# Editing a Nanobody Against the Bacterial Toxin RelE

The target is RelE, the toxin of a bacterial addiction module.

Target sequence: MWTLKLSPSAEKFYESLTGKHKNQMAHGFDRLVQNPYIGKMLKGDLRGYWSYRVGVYRIIYVIRQTEIIVEVLRIQHRKEVYEKFRR

Starting nanobody: QVQLQESGGGLVQAGGSLRLSCAASGNIFIILVMGWYRQAPGKEREFVASILLGGSTNYADSVKGRFTISRDNAKNTVYLQMNSLKPEDTAVYYCAVGNAIRFGSDADYDYWGQGTQVTVSS

Modelled complex:
Amino acid sequence: MWTLKLSPSAEKFYESLTGKHKNQMAHGFDRLVQNPYIGKMLKGDLRGYWSYRVGVYRIIYVIRQTEIIVEVLRIQHRKEVYEKFRR
Amino acid sequence: QVQLQESGGGLVQAGGSLRLSCAASGNIFIILVMGWYRQAPGKEREFVASILLGGSTNYADSVKGRFTISRDNAKNTVYLQMNSLKPEDTAVYYCAVGNAIRFGSDADYDYWGQGTQVTVSS
Repeated sequence: MWTLKLSPSAEKFYESLTGKHKNQMAHGFDRLVQNPYIGKMLKGDLRGYWSYRVGVYRIIYVIRQTEIIVEVLRIQHRKEVYEKFRR
Repeated sequence: QVQLQESGGGLVQAGGSLRLSCAASGNIFIILVMGWYRQAPGKEREFVASILLGGSTNYADSVKGRFTISRDNAKNTVYLQMNSLKPEDTAVYYCAVGNAIRFGSDADYDYWGQGTQVTVSS
């Protein structure tokens, strides 16, 4: 089982969720902790980032395989554009 | 920072049931894992059950089918329903919580309760 870490923005986003959306996101975290490779690796300028859909949202994360860590960077509505992450 | 309040322990006859509760309070952002451990006199503390934020559970083989872990995320409370109790279940039961699920699975708990005694008479 992987270690899941949330960025401050991901924590704040999760705390703002209510009802079934919050429950769905909690289940999404459970699945990523069990196997982070269930998402899709992004391409192009976003190479190395992963995306996993949870209902109307998606989780953007990185897999730190050596440490067995899943680091959630952002949660956003799935129809929003992918913004560049600071590099 | 986080305080854990356990309740529900006591004396019960073999075959009986108890329900343990543990409410977490304080400056809590997200509790990713909650769990129960127990320690009998003269033995090492052992894992009983754990539950993740979304409801995924894990149980020690010795309690599977008899104990059920659950959590209420709105109340930051974890429960352990213990059925078909045996004298071998006699122990101090500890709840534990963590803000992250760390390397090595559910072993990295940040806060522990003081324990509640469960005594099962024959």

Every structure and every verdict on binding below was computed from predicted models; nothing was measured at the bench.

## Round 1: G55→S

G55→S changed a residue in CDR2, the binder's second loop. The predicted interface was likely equal to that of the reference, here the starting design, which stayed in place. G55 had used its backbone to hydrogen-bond the target's D30, and S55 did the same. A bond made by the backbone can survive a change of side chain, which probably explains the small effect of adding one hydroxyl group.

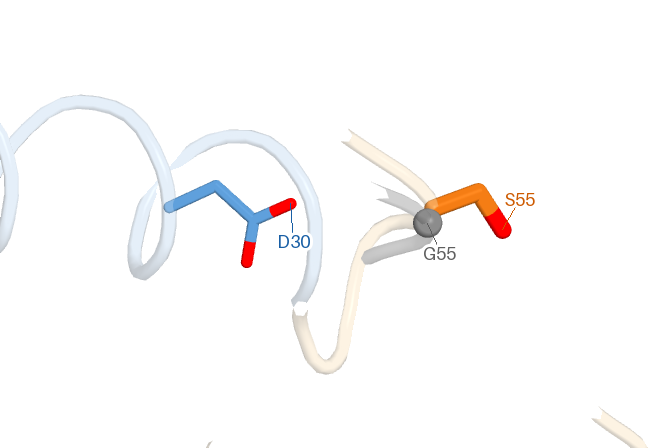
Close-up of G55→S beside the target's D30, with the old side chain in gray, the new one in orange and the target in blue. Each close-up shows one of several predicted models, with close polar atoms joined by dashes; the text counts only contacts that most of the models share.

## Round 2: L52→K

L52→K also fell in CDR2. Predicted binding to the target was severely impaired, and the reference was kept. L52 had rested against the target's M1 and D30; with K52 the model found no dependable placement for the binder. Lysine could in principle attract the acidic D30, but it gave up a greasy side chain beside M1. The likely inference is that the opposite charge did not repay that loss.

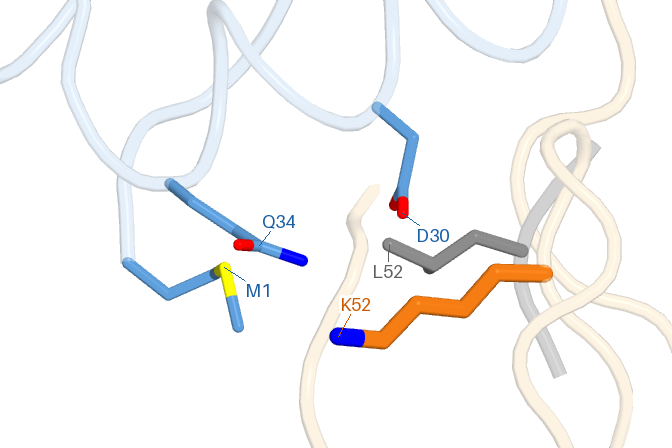
Close-up of L52→K with the target's M1, D30 and Q34.

## Round 3: I30→E and G55→N

This round paired I30→E, in CDR1, with G55→N, in CDR2. Under the two edits, binding was predicted to be far worse, so neither was carried forward. I30 had lain against the target's Y14, and G55 had held D30 through its backbone; the double variant had no trustworthy pose. A negative charge probably suits the face of Y14 poorly, with the acidic E11 and E15 nearby on the target. The edits were not separated, so the share of each is unknown.

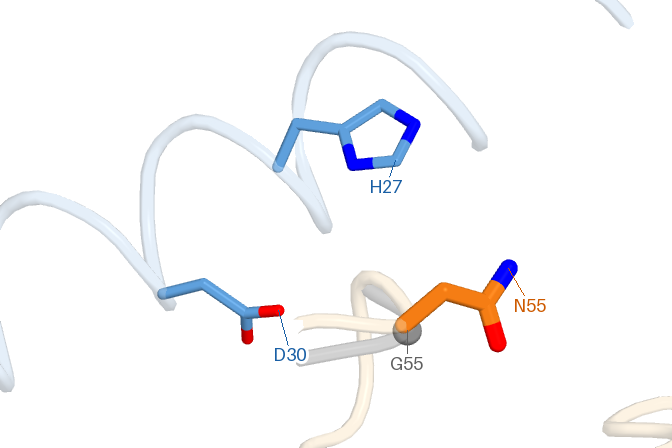
Close-up of G55→N with the target's H27 and D30.

## Round 4: L53→W

L53→W replaced a CDR2 leucine with the largest natural side chain. With this edit, binding was predicted to weaken greatly, and the reference stood. L53 had made nonpolar contact with the target's A26, and W53 could not be placed with confidence. Both residues are largely nonpolar, so size is the likelier problem: the space near A26 may not admit a bulky indole.

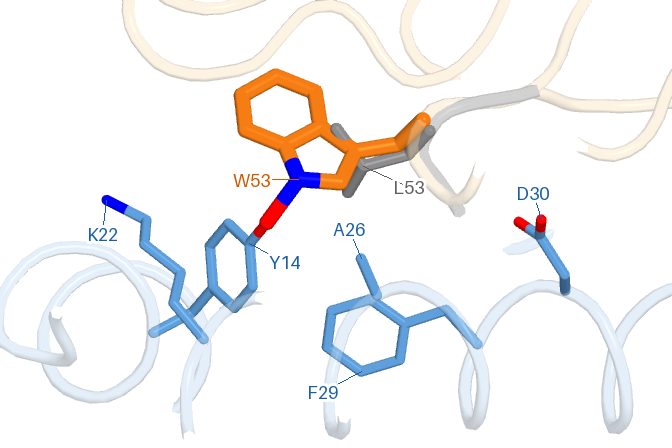
Close-up of L53→W with the target's Y14, K22, A26, F29 and D30.

## Round 5: I101→L

I101→L exchanged one nonpolar residue for its isomer in CDR3, the third loop. The edit was predicted to strengthen binding to the target, and it was carried forward into a new reference. I101 had paired backbone to backbone with the target's L4. L101 kept that pairing and added side-chain contacts with L4, F29 and V33. The whole pose also shifted: L32 reached L6 and L53 reached F29, while L52 lost M1. The extra nonpolar contact is a plausible source of the gain.

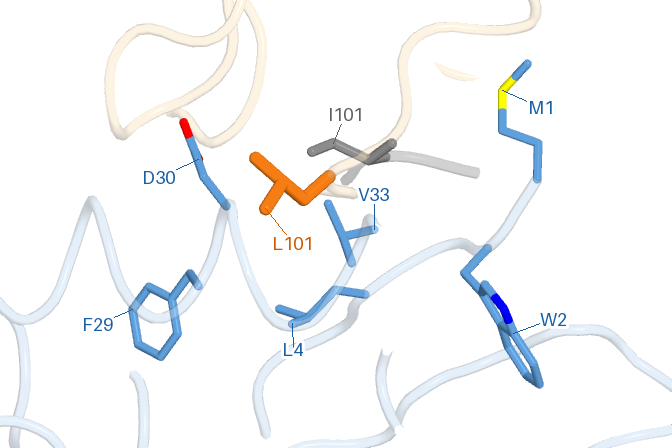
Close-up of I101→L with the target's M1, W2, L4, F29, D30 and V33.

## Round 6: S56→I

S56→I put a nonpolar side chain at the end of the CDR2 contact stretch. The predicted affinity moved down, and the reference was unchanged. S56 had bonded to the target's D30 through its backbone and had also hydrogen-bonded D30 and Q34. I56 kept the backbone bond but only leaned against those two residues. Isoleucine's side chain cannot hydrogen-bond, which probably left a charged and a polar neighbor less well satisfied.

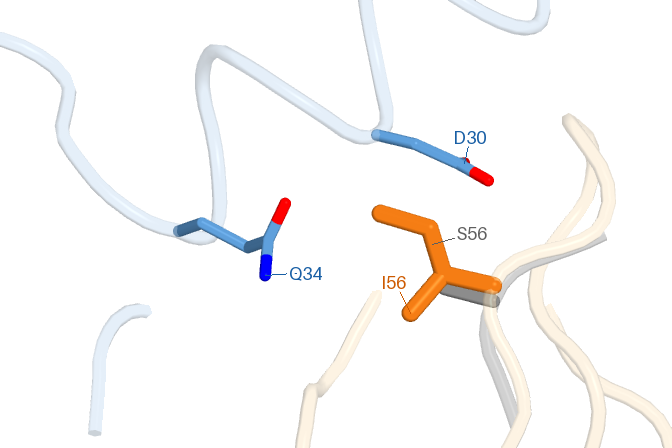
Close-up of S56→I with the target's D30 and Q34.

## Round 7: L32→K and G54→L

Here L32→K, in CDR1, was combined with G54→L, in CDR2. The predicted interface was likely much worse than that of the reference, and both edits were dropped. L32 had touched the target's L6, while the backbone of G54 had bonded to H27 and D30. The pair left no credible binding pose. A charged lysine is an unlikely partner for a leucine, but nothing here isolates that edit from the added bulk at position 54.

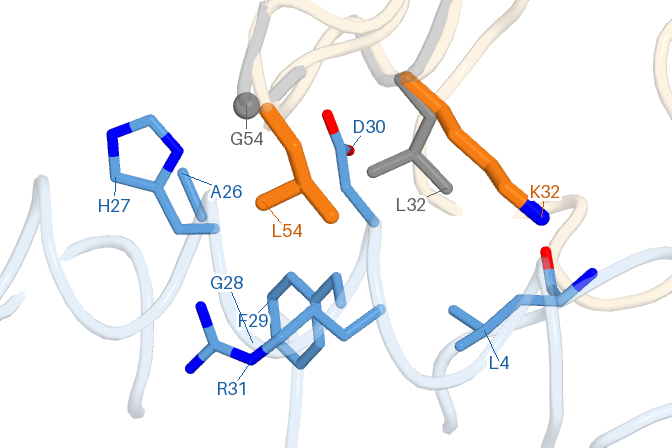
Close-up of G54→L and L32→K, the variant laid onto the earlier design's pose, with the target's L4, A26, H27, G28, F29, D30 and R31.

## Round 8: N99→Q

N99→Q lengthened a polar CDR3 side chain by one carbon. Predicted binding to the target improved, and Q99 joined L101 in the reference. N99 had no lasting contact with the target, and Q99 managed only a marginal one with T3. Elsewhere the pose moved: F29 of the binder met the target's L6 and E11, and L32 exchanged L6 for L4, while I30 lost E11 and L53 lost Y14. These mixed changes do not clearly explain the gain.

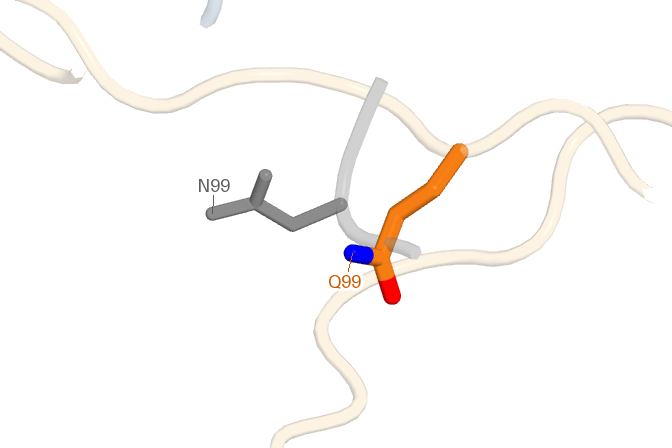
Close-up of N99→Q, with no target residue near enough to be drawn.

## Round 9: I30→F and L53→W

I30→F, in CDR1, was tried together with L53→W, in CDR2. Under this pair, binding was predicted to be far worse, and the reference remained. I30 had covered the target's Y14; L53 had touched A26 and bonded to D30 through its backbone. No reliable arrangement emerged for the double variant. Tryptophan at 53 had fared just as badly alone in an earlier reference, so its bulk may account for much of this loss. The effect of F30 by itself stays unknown.

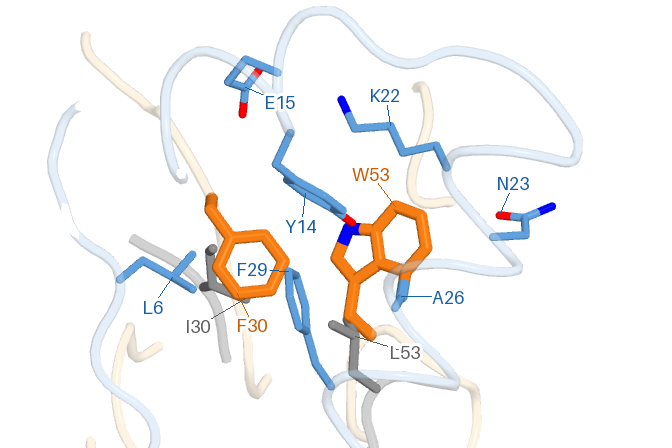
Close-up of L53→W and I30→F with the target's L6, Y14, E15, K22, N23, A26 and F29.

## Round 10: L53→I and G98→R

This round joined L53→I, in CDR2, to G98→R, in CDR3. With both in place, binding was predicted to improve, and both were carried forward. I53 reproduced the contacts of L53, touching the target's A26 and bonding to D30 through its backbone. G98 had no steady partner, whereas R98 gained a hydrogen bond to T3. That new polar contact is a possible reason for the gain, though the edits were not tested apart here.

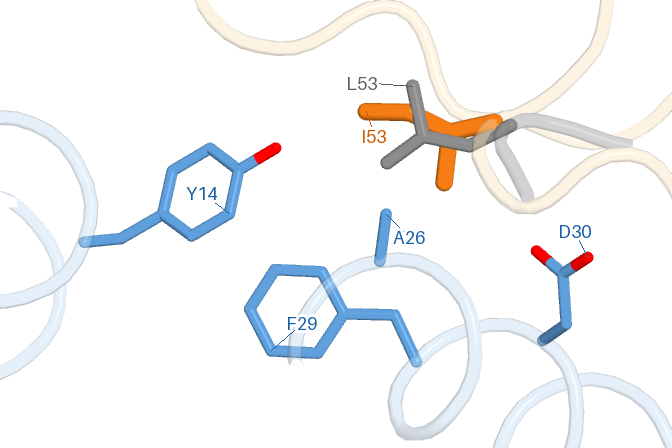
Close-up of L53→I with the target's Y14, A26, F29 and D30.

## Round 11: F103→A

F103→A cut a large aromatic CDR3 side chain down to a methyl group. The edit was predicted to leave binding about unchanged, and the reference kept its phenylalanine. F103 had spread over the target's K5, L6, S7, E71 and L73 and paired with L6 through its backbone. A103 kept the pairing but its side chain met only P8. Nearby, A100 gained L4 and S105 gained a backbone bond to K5, which may have offset the lost surface.

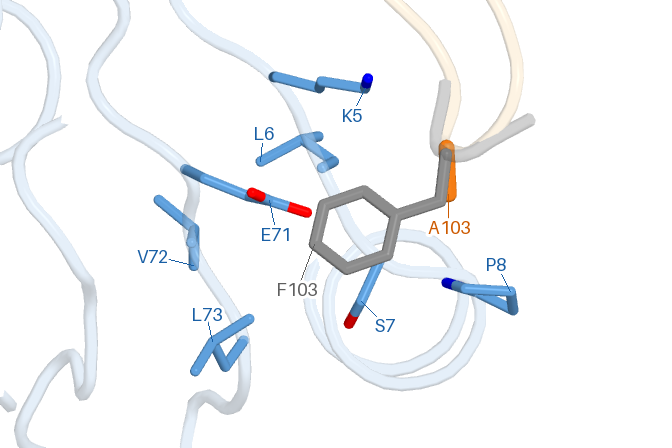
Close-up of F103→A with the target's K5, L6, S7, P8, E71, V72 and L73.

## Round 12: R98→Q

R98→Q replaced the recently added arginine with a shorter, uncharged side chain. The predicted affinity stayed about flat, and R98 was retained. The hydrogen bond from R98 to the target's T3 gave way to a faint contact between Q98 and M1. Around it, I53 gained Y14 but lost its backbone bond to D30, and F103 gained P8. The small gains may have balanced the small losses.

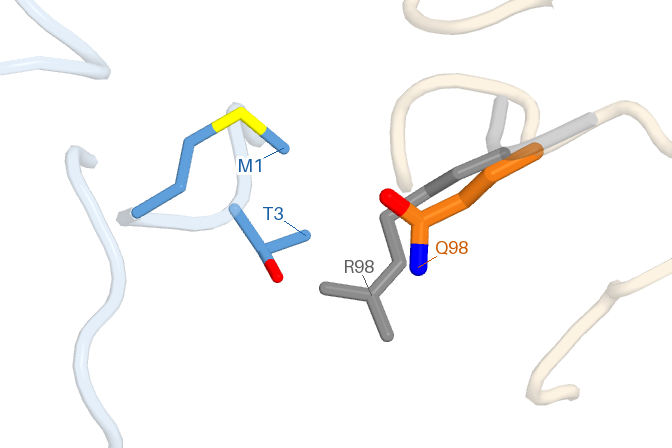
Close-up of R98→Q with the target's M1 and T3.

## Round 13: G54→E and F103→R

G54→E, in CDR2, was paired with F103→R, in CDR3. The predicted interface was likely much worse than that of the reference, and neither edit was kept. The backbone of G54 had bonded to the target's H27 and D30, and F103 had covered K5, L6, S7, E71 and L73. The double variant had no convincing pose. Each edit brought a charge close to a like one, E54 toward D30 and R103 toward K5, which may have hurt; their separate effects cannot be told.

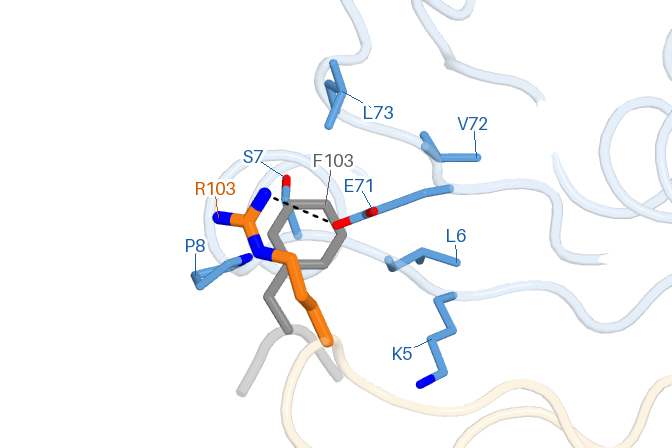
Close-up of F103→R with the target's K5, L6, S7, P8, E71, V72 and L73.

## Round 14: F103→Y

F103→Y added a single hydroxyl to the CDR3 ring. Predicted binding to the target was preserved, with no clear gain, so the reference stood. Y103 still lay over the target's K5, L6, S7 and E71, added P8, and hydrogen-bonded E71. It lost L73 and the backbone pairing with L6, while A100 gained L4. The new polar bond probably did no more than make up for what was lost.

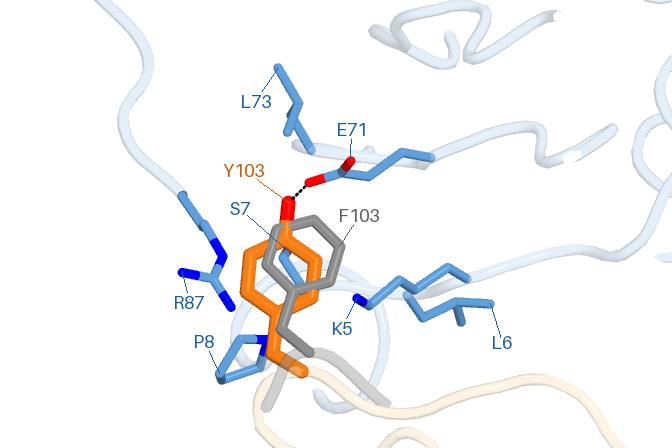
Close-up of F103→Y with the target's K5, L6, S7, P8, E71, L73 and R87.

## Round 15: D108→V

D108→V exchanged a charged CDR3 residue for a small nonpolar one. Under this edit, binding was predicted to be better, and V108 entered the reference. D108 had no steady contact with the target, while V108 settled against T3. In addition, L101 reached I69, F103 reached P8, and D106 formed a salt bridge with K5. Valine's nonpolar surface probably suits close contact here better than a charged group that had no partner.

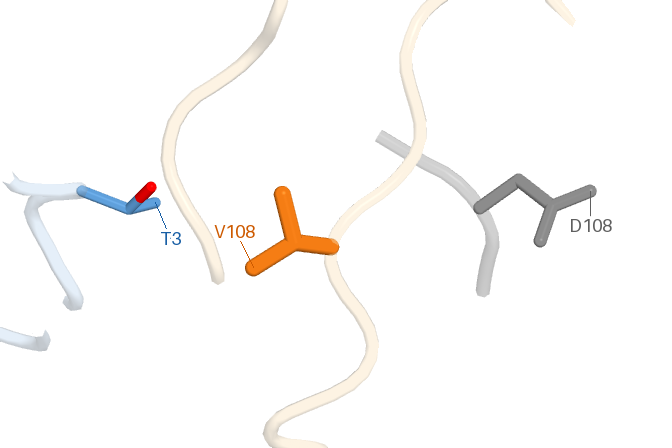
Close-up of D108→V, the old binder laid onto the new pose, with the target's T3.

## Round 16: I53→L

I53→L restored the starting residue at this CDR2 position. With it, binding was predicted to hold about steady, and the reference kept I53. Both side chains touched the target's A26, and both residues bonded to D30 through the backbone. Two nonpolar isomers of equal size appear interchangeable here.

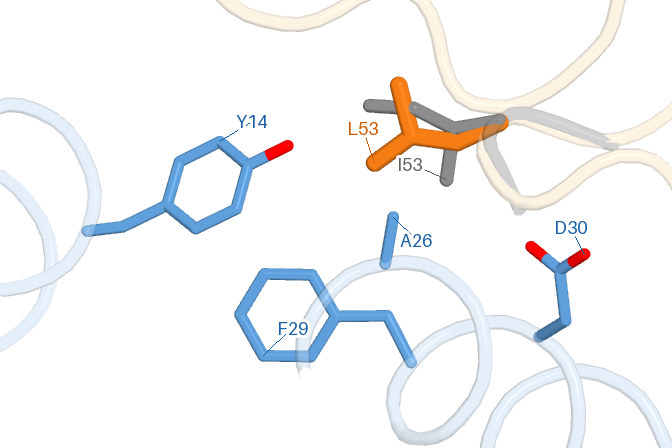
Close-up of I53→L with the target's Y14, A26, F29 and D30.

## Round 17: V33→M

V33→M put a longer nonpolar side chain into CDR1. The edit was predicted to leave binding about unchanged, and V33 stayed. Either residue rested against the target's M1, so the extra length seems to have won no new partner.

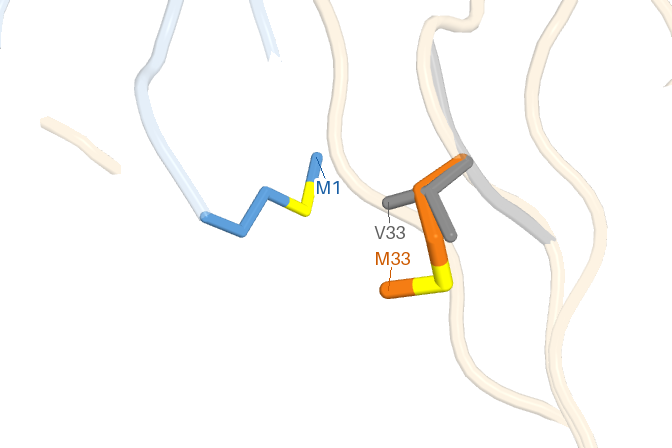
Close-up of V33→M with the target's M1.

## Round 18: F103→Y

F103→Y was tried again, now with V108 present. The predicted affinity was again about flat, and the reference kept F103. Y103 gained a hydrogen bond to the target's E71 but lost L73 and the backbone pairing with L6, while holding K5, L6, S7, P8 and E71. As before, gain and loss probably offset each other.

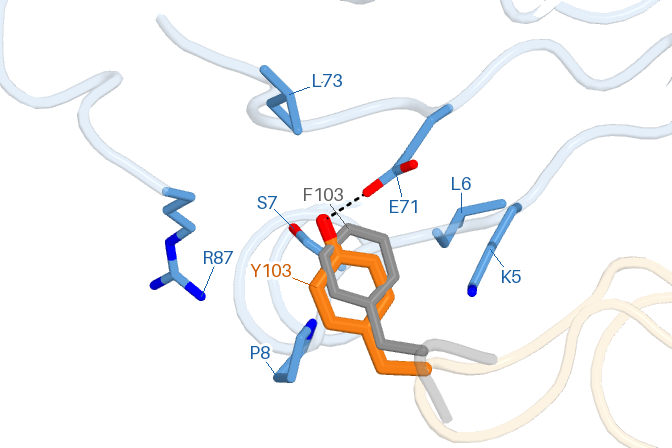
Close-up of F103→Y with the target's K5, L6, S7, P8, E71, L73 and R87.

## The final design

The best design was the reference set in round 15, carrying L53→I, G98→R, N99→Q, I101→L and D108→V. Its binding was predicted to be far better than that of the starting nanobody.

Final sequence: QVQLQESGGGLVQAGGSLRLSCAASGNIFIILVMGWYRQAPGKEREFVASILIGGSTNYADSVKGRFTISRDNAKNTVYLQMNSLKPEDTAVYYCAVRQALRFGSDAVYDYWGQGTQVTVSS

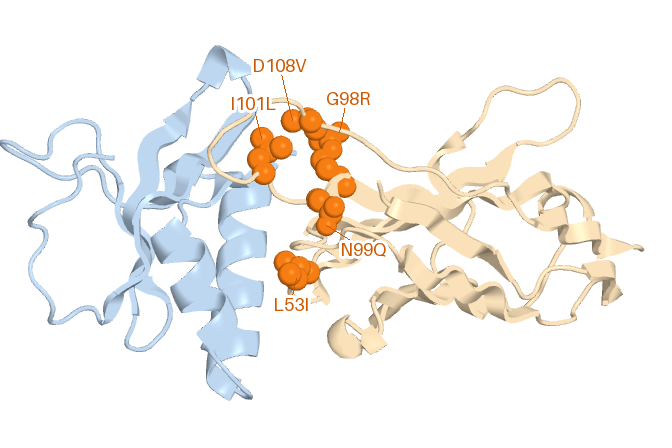
The whole final complex, target in pale blue and binder in pale orange, with the side chains that differ from the start as orange spheres.

## What RelE wants from a binder

The predictions favor a nonpolar CDR3 centered on position 101, where leucine did better than isoleucine beside the target's strand residues. Position 103 also lies there, but phenylalanine, tyrosine and alanine came out about equal, so its ring looks useful rather than essential. Valine at 108 was favored over aspartate. Arginine and glutamine did about equally well at 98, and the benefit of glutamine at 99 remains unexplained.

In CDR2, the target's D30 is the anchor. The backbone at 53 to 56 bonds to it, and serine at 56 was favored over isoleucine. Serine was tolerated at 55. Position 52 wants a nonpolar side chain, not lysine, and 53 accepts leucine or isoleucine but not tryptophan.

In CDR1, nonpolar residues at 30, 32 and 33 meet Y14, L4 and M1. Charges at 30, 32 and 103, and a larger side chain at 54, appeared only in pairs that failed, so avoiding them is prudent rather than proven.